User: The target is a nicotinamide-nucleotide amidohydrolase family protein from Micrococcales.

Target sequence: MSEPAELVARLRATGRTVACAESLTGGLLSAAIVDVPGASDVFVGGVVAYATELKRALVGVDAHLLEERGPVDPEVAEELADRIRAVCAVDGRPADLGLATTGVAGPDPQGGKPPGLAYIGVASPRGIRSVELRVQGDRPTVRLAAVERALAEAAVELDALDSGDALDATDGLDAGDSG

Starting minibinder: MKIEIEIKAEKIPSERGGEMVILEEIKPPNPIEQVIWSFNPKRGKDPGEVVKAFIKEVKKLKKKIEEEKQ

The predicted pose of the binder on its target:
């Protein structure tokens, strides 16, 4: 089973949703998910925020962060992933998983950052993190590697969510129990 | 089959206030596949779950690499 198909199947089995904020991947991550039959049950939407300003204007990344760090940055990737969950809320419910990609596809450097440097943002109710990726290769290679890594990291995050839900379901810290 | 890992945690200033934590595998089996995560422990609900997930990823990758050598 391909990584996108496994992701969709796991999201469907657990009643979870995913949203994507993409920069260097230009829609390839969202497309990989959408290509899977049944994706409409789990993929709620996304934004291609390719220009730096659109990361602020469309997704809501902090303006000072973008000014100080530029668009290719671990904190920017984290904010992209976290914000896209809310931006793509359906019926007031944020997406359960937010994925983000930002980086330098090349061949030229960008903002002093080398081609092949990318960050994958991952956000869920359990946490917000970024993953540094360094890829050797041309633009298509870098962009596809970012897609592949984002899908792999989504699976890692679902493992964490599944473990947390099992703990919550069995005892103790039931956020809804006491009303 | 014993899987041993070494990790480093390092704090750097966050542009959003507080500190970010950088998690990095020390001496990865394959330098190209080094696992490096960052997160702000004051942002998000469960910073301990981020650390647990990082450790799981490093162990899973190391096991996969060991299996590919066979």

Expert: All structures and outcomes here are predictions, with no measured affinities behind them.

User: What happens with asparagine in place of the binder's Asp46 and alanine in place of Glu57?

Expert: Loop residue Asp46 grazes target Arg126, while helix residue Glu57 forms a salt bridge with target Arg149 and lies by Val156 and Glu153. The variant ranks lower than the starting design, which remains the reference. No reliable pose emerges, and neither substitution can be blamed alone.

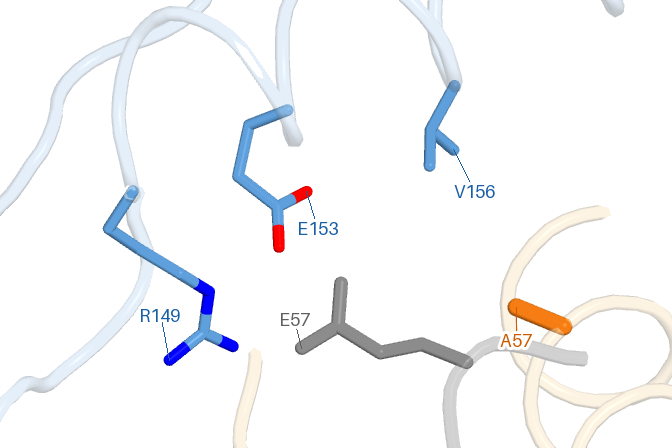
Alanine (new, orange) in place of Glu57 (old, gray), with target Arg149, Glu153 and Val156 in blue. Dashes in these pictures mark polar contacts in a single prediction; some don't hold up in repeat predictions, and the text doesn't count them.

User: And histidine in place of Met20, with asparagine in place of Ser38?

Expert: Met20, on the binder's second strand, rests against target Pro74 and Glu75. Ser38, on the third, pairs backbones with target Ser130 and hydrogen-bonds to it and Glu78. This ranks far lower, with its placement uncertain. Asparagine may be too large beside the paired strands, though histidine could also contribute.

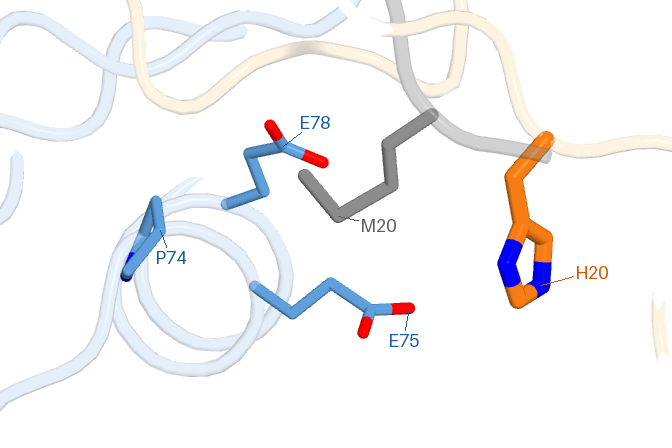
Histidine in place of Met20, overlaid on the reference pose near target Pro74, Glu75 and Glu78.

User: What about alanine in place of Glu15?

Expert: This loop glutamate lies against target Leu65, Arg69 and the like-charged Glu68, and its backbone hydrogen-bonds to target Glu75. The variant ranks far lower. Removing a possible repulsion is evidently not enough here, and there is no dependable pose to explain the drop.

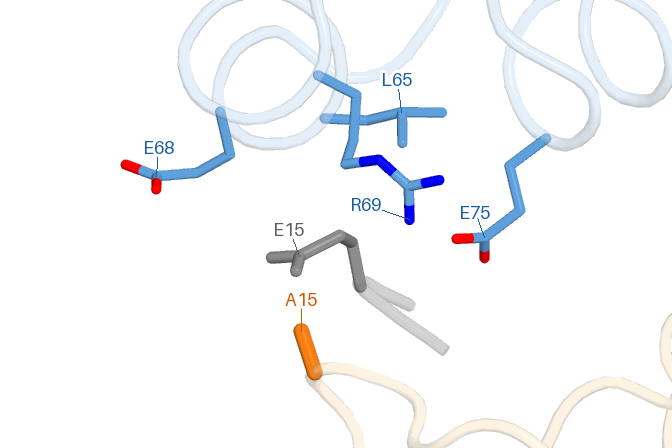
Alanine in place of Glu15, overlaid on the reference pose near target Leu65, Glu68 and Arg69.

User: Suppose the third strand has aspartate in place of Val35, tyrosine in place of Ile36 and lysine in place of Phe39?

Expert: Val35 brushes target Arg149, and Ile36 pairs backbones with target Glu132. Phe39 leans on target Arg129 while its backbone bonds to Glu78. The combination ranks far lower and cannot be placed reliably. Lysine might repel that arginine, but its effect is not isolated.

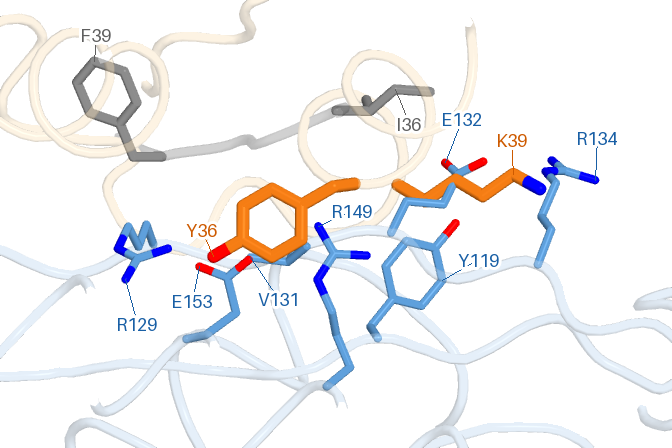
Tyrosine in place of Ile36 and lysine in place of Phe39, overlaid on the reference pose near target Arg129 and Glu132.

User: How about glutamine in place of Glu15, methionine in place of Arg16 and alanine in place of Val35?

Expert: Glu15 meets the target helix around Leu65, and Val35 skims target Arg149. Loop residue Arg16 touches target Asp62 and Leu65 and forms a salt bridge with Glu79. The ranking is far lower. Both loop charges disappear, but without a settled pose the cause stays open.

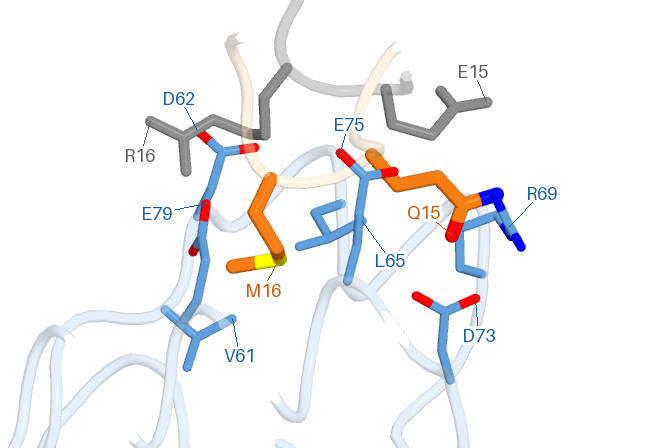
Glutamine in place of Glu15 and methionine in place of Arg16, overlaid on the reference pose near target Leu65 and Glu79.

User: What does leucine in place of Lys45 do?

Expert: Lys45, in the loop before the binder's helix, has only glancing contact with target Pro125 and Arg126. Leucine ranks far lower and leaves the docking uncertain. Such faint contacts do not explain so large a fall.

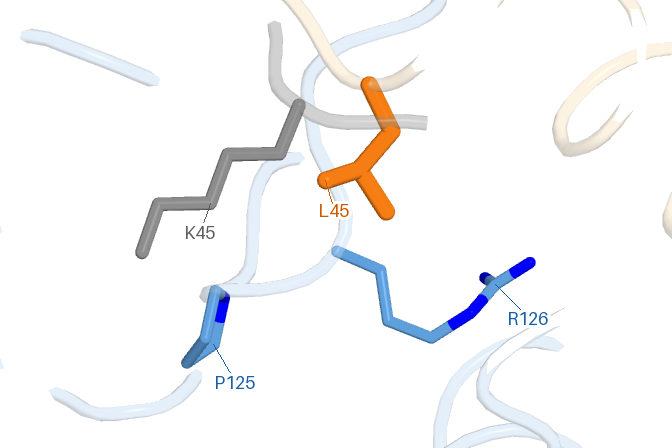
Leucine in place of Lys45, beside target Pro125 and Arg126.

User: And glutamate in place of Arg16, alanine in place of Ser38 and methionine in place of Lys45?

Expert: Arg16 pairs with target Glu79, Ser38 bonds to target Glu78 and Ser130, and Lys45 grazes target Arg126. Together the substitutions rank far lower, with no trustworthy pose. A negative charge facing acidic residues and a missing hydroxyl are both plausible costs.

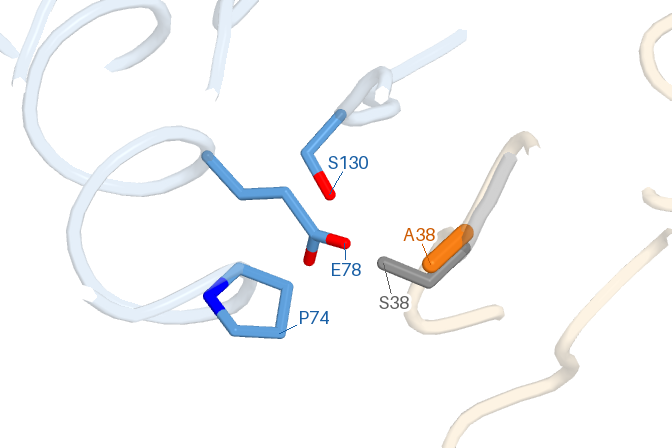
Alanine in place of Ser38, overlaid on the reference pose near target Pro74, Glu78 and Ser130.

User: What of phenylalanine in place of Arg16, with glutamine in place of Ala53?

Expert: Arg16 reaches target Asp62, Leu65 and Glu79, while Ala53, on the binder's helix, just brushes target Val156 and Ala160. This variant ranks far lower, its contacts unresolved. The ring may suit the acidic patch poorly, or glutamine may crowd the helix.

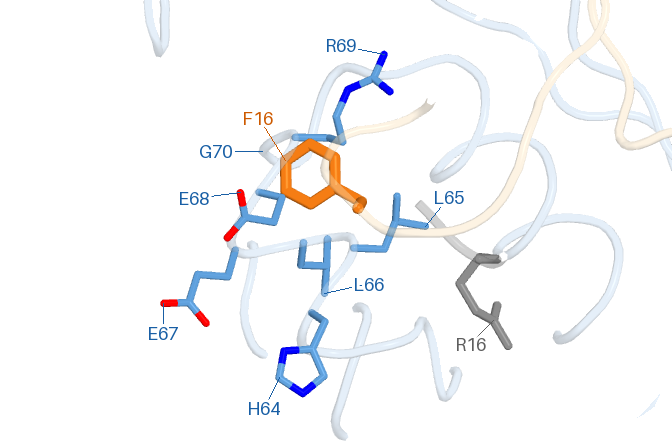
Phenylalanine in place of Arg16, overlaid on the reference pose near target Leu65, Glu68 and Arg69.

User: How does glutamate in place of Ser38 fare with tryptophan in place of Val50?

Expert: Ser38 bonds to target Glu78 and Ser130, and helix residue Val50 sits against target Arg129. The pair ranks far lower and finds no clear docking position. Both add bulk, and glutamate could repel target Glu78, so either may be responsible.

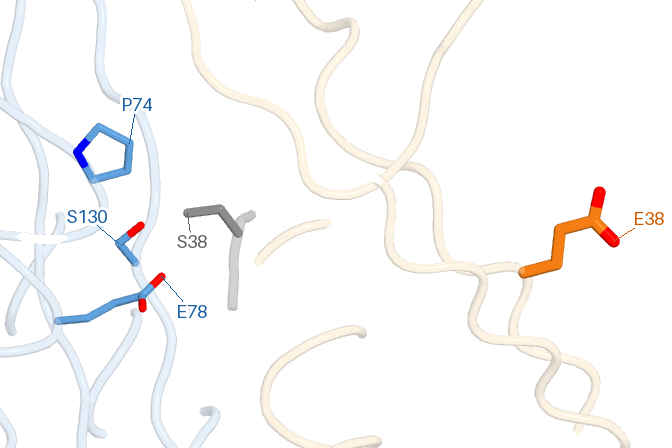
Glutamate in place of Ser38, overlaid on the reference pose near target Pro74, Glu78 and Ser130.

User: And serine in place of Glu15, alone?

Expert: Glu15 lies along target Leu65, Glu68 and Arg69. Like alanine, serine ranks far lower and gives no reliable pose. A short side chain may give up packing that this particular reference depends on.

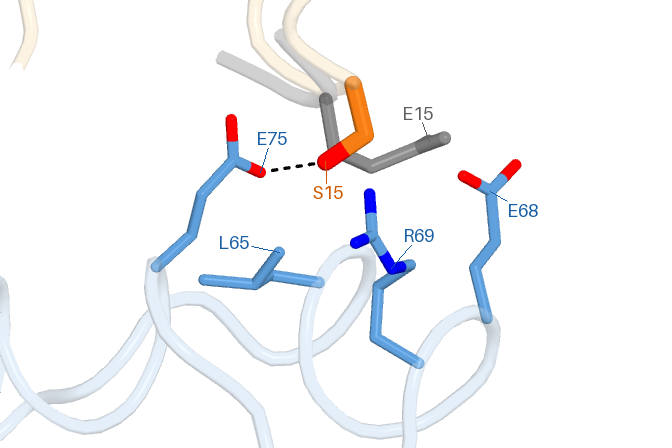
Serine in place of Glu15, with target Leu65, Glu68, Arg69 and Glu75.

User: What about just tyrosine in place of Arg16?

Expert: Arg16 touches target Asp62 and Leu65 and pairs with Glu79. Tyrosine ranks far lower, and its contacts cannot be assigned. Alongside the phenylalanine variant, this suggests that a rigid ring fits here less well than a flexible polar chain.

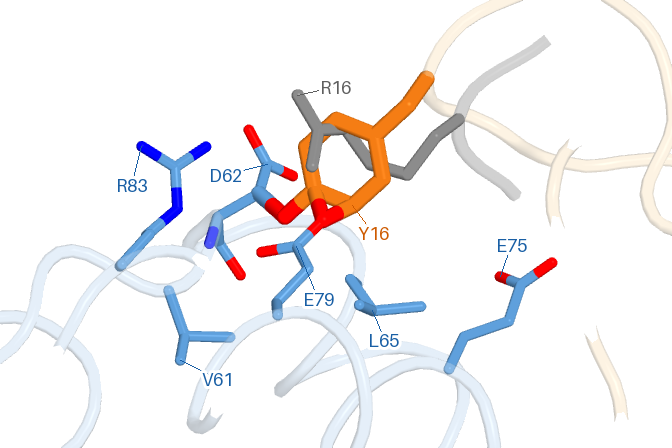
Tyrosine in place of Arg16, with target Asp62, Leu65 and Glu79.

User: What happens with arginine in place of both Met20 and Ile22?

Expert: On the second strand, Met20 contacts target Pro74 and Glu75, while Ile22 has no consistent partner. The variant ranks higher and becomes the reference. Arg20 still touches target Glu75 and forms a salt bridge with Glu78, which loses its hydrogen bond to binder Ser38. Arg22 bridges to target Glu132. Matching these acidic residues with positive charges probably explains the gain, though the two arginines' shares are unknown.

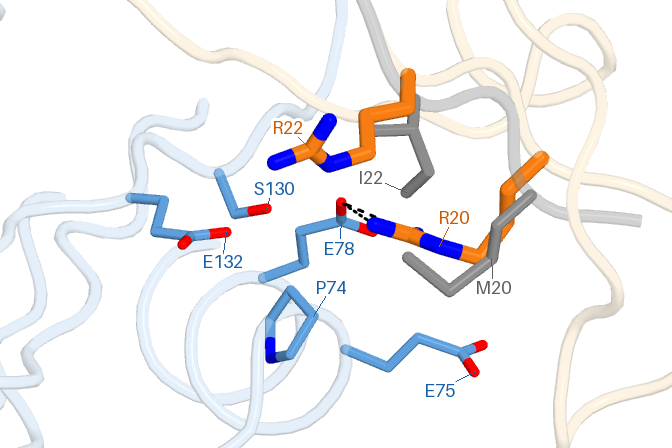
Arginine in place of Met20 and Ile22, with target Glu75, Glu78 and Glu132.

User: And glutamine in place of Gly44?

Expert: This loop glycine only skims target Arg126 and Gly127. Glutamine ranks higher and joins the reference. It rests on target Gly127 and hydrogen-bonds to the backbone of Ile128, likely anchoring the loop with an amide that glycine lacks. The gain comes despite binder Glu57 losing its salt bridge to target Arg149.

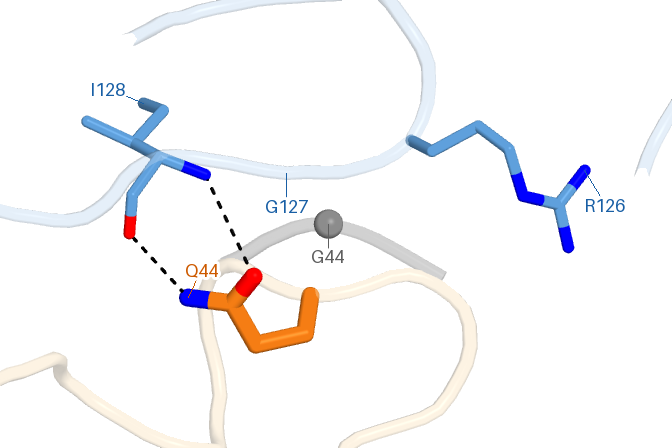
Glutamine in place of Gly44, with target Arg126, Gly127 and Ile128.

User: How about tyrosine in place of Phe39 and alanine in place of Arg43?

Expert: Phe39 leans on target Arg129, and loop residue Arg43 forms a salt bridge with target Asp82. The variant ranks about level, so the reference stands. Tyr39 keeps the ring contact, Ala43 grazes target Gly127 and Ile128, and binder Lys45 gains a salt bridge to target Asp168. That bridge may offset the lost one, or Arg43 may contribute little.

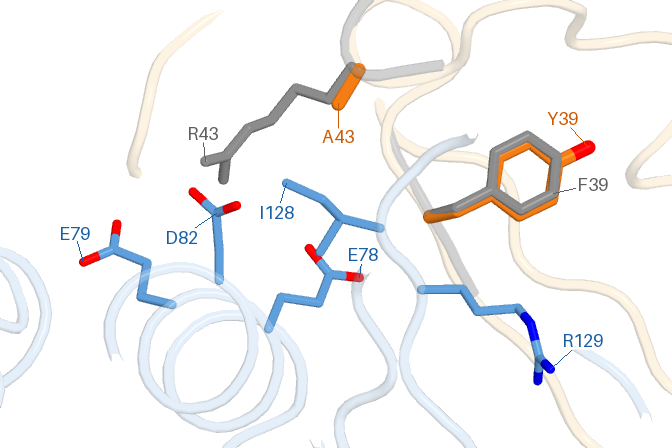
Tyrosine in place of Phe39 and alanine in place of Arg43, with target Asp82, Ile128 and Arg129.

User: What about tryptophan in place of Glu15, tyrosine in place of Gln44 and aspartate in place of Lys45?

Expert: Glu15 contacts target Leu65 and Arg69, Gln44 bonds to target Ile128, and Lys45 now pairs backbones with target Arg126, despite their like charges. This set ranks far lower, with no dependable pose. Losing the glutamine's hydrogen bond or crowding the loops with rings could each matter.

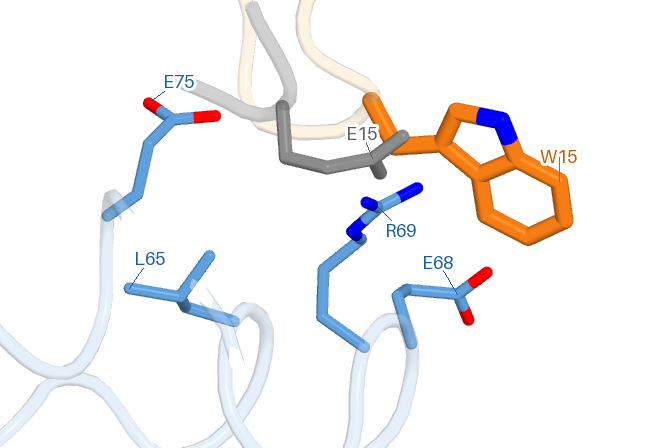
Tryptophan in place of Glu15, overlaid on the reference pose near target Leu65, Glu68 and Arg69.

User: And alanine in place of Glu15, glutamine in place of Arg16 and aspartate in place of Ile32?

Expert: Glu15 touches target Leu65 and Arg69 near Glu68, Arg16 pairs with target Glu79, and loop residue Ile32 has no stable contact. The variant ranks higher and is the new reference. Ala15 retains contact with target Arg69 and the backbone bond to Glu75. Gln16 rests on target Leu65, and Asp32 brushes target Arg134 and Gln136. Less repulsion from target Glu68 may help, yet alanine alone ranks far lower in the starting design. Its effect seems to depend on the accompanying or earlier substitutions, and the contacts do not settle which.

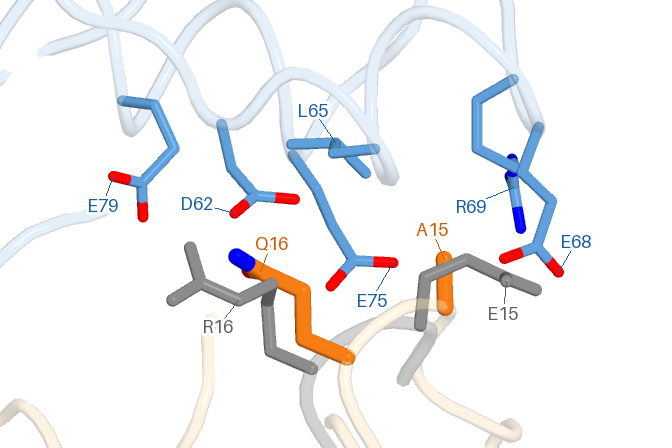
Alanine in place of Glu15 and glutamine in place of Arg16, with target Leu65, Glu68, Arg69 and Glu79.

User: What does lysine in place of Trp37 do?

Expert: Trp37, on the third strand, spreads across target Arg129, Val131, Glu153 and Val156. Lysine ranks far lower. It still touches target Val131 and forms a salt bridge with Glu153, but sits near the positive Arg129 and Arg149. Elsewhere, binder Gln16 gains a hydrogen bond to target Glu79, and binder Glu57 regains its bridge to target Arg149. These additions apparently cannot make up for the lost ring packing and the added repulsion.

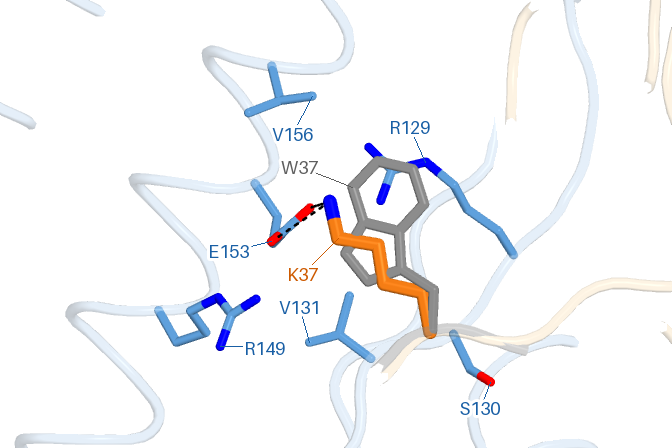
Lysine in place of Trp37, with target Arg129, Val131, Arg149, Glu153 and Val156.

User: Which design ranks highest overall?

Expert: It is the variant carrying Ala15, Gln16, Arg20, Arg22, Asp32 and Gln44. It ranks far higher than the start, and its interface is predicted with confidence.

Its sequence: MKIEIEIKAEKIPSAQGGERVRLEEIKPPNPDEQVIWSFNPKRQKDPGEVVKAFIKEVKKLKKKIEEEKQ

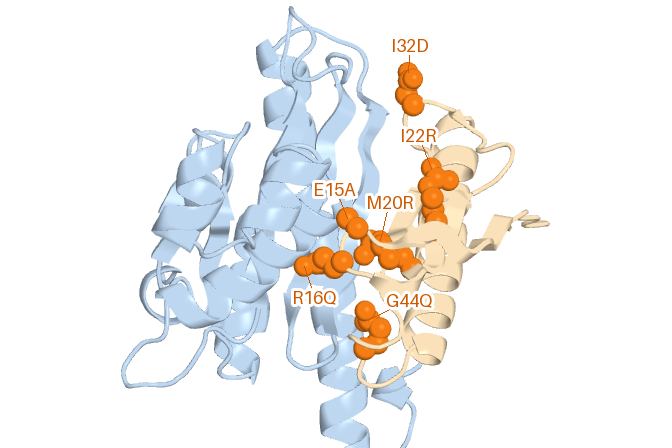
The whole final complex, with the target pale blue, the binder pale orange and side chains that differ from the start as orange spheres.

User: What does this target want from a binder?

Expert: The predictions favor a binder strand that pairs with the target's, joining Ile36 and Ser38 to target Glu132 and Ser130 through their backbones. Along it, they favor tryptophan at 37 over the target's valines, a small hydroxyl-bearing residue at 38, and an aromatic ring at 39 against target Arg129. Of these, only position 37 is tested alone.

Around that core, they favor long positive side chains at binder positions 20 and 22, facing target Glu78 and Glu132, and glutamine at 44 to reach the target backbone. Binder Ala15, Gln16 and Asp32 are supported only as a group, with those other substitutions already present.

They disfavor lysine at binder position 37 and, in the starting design, tyrosine at 16, leucine at 45 or shortening residue 15 on its own. Every variant replacing Ser38 also ranks far lower, though always with other substitutions present. New salt bridges appear most useful when they extend the packed interface, and a poor trade when they cost its central tryptophan.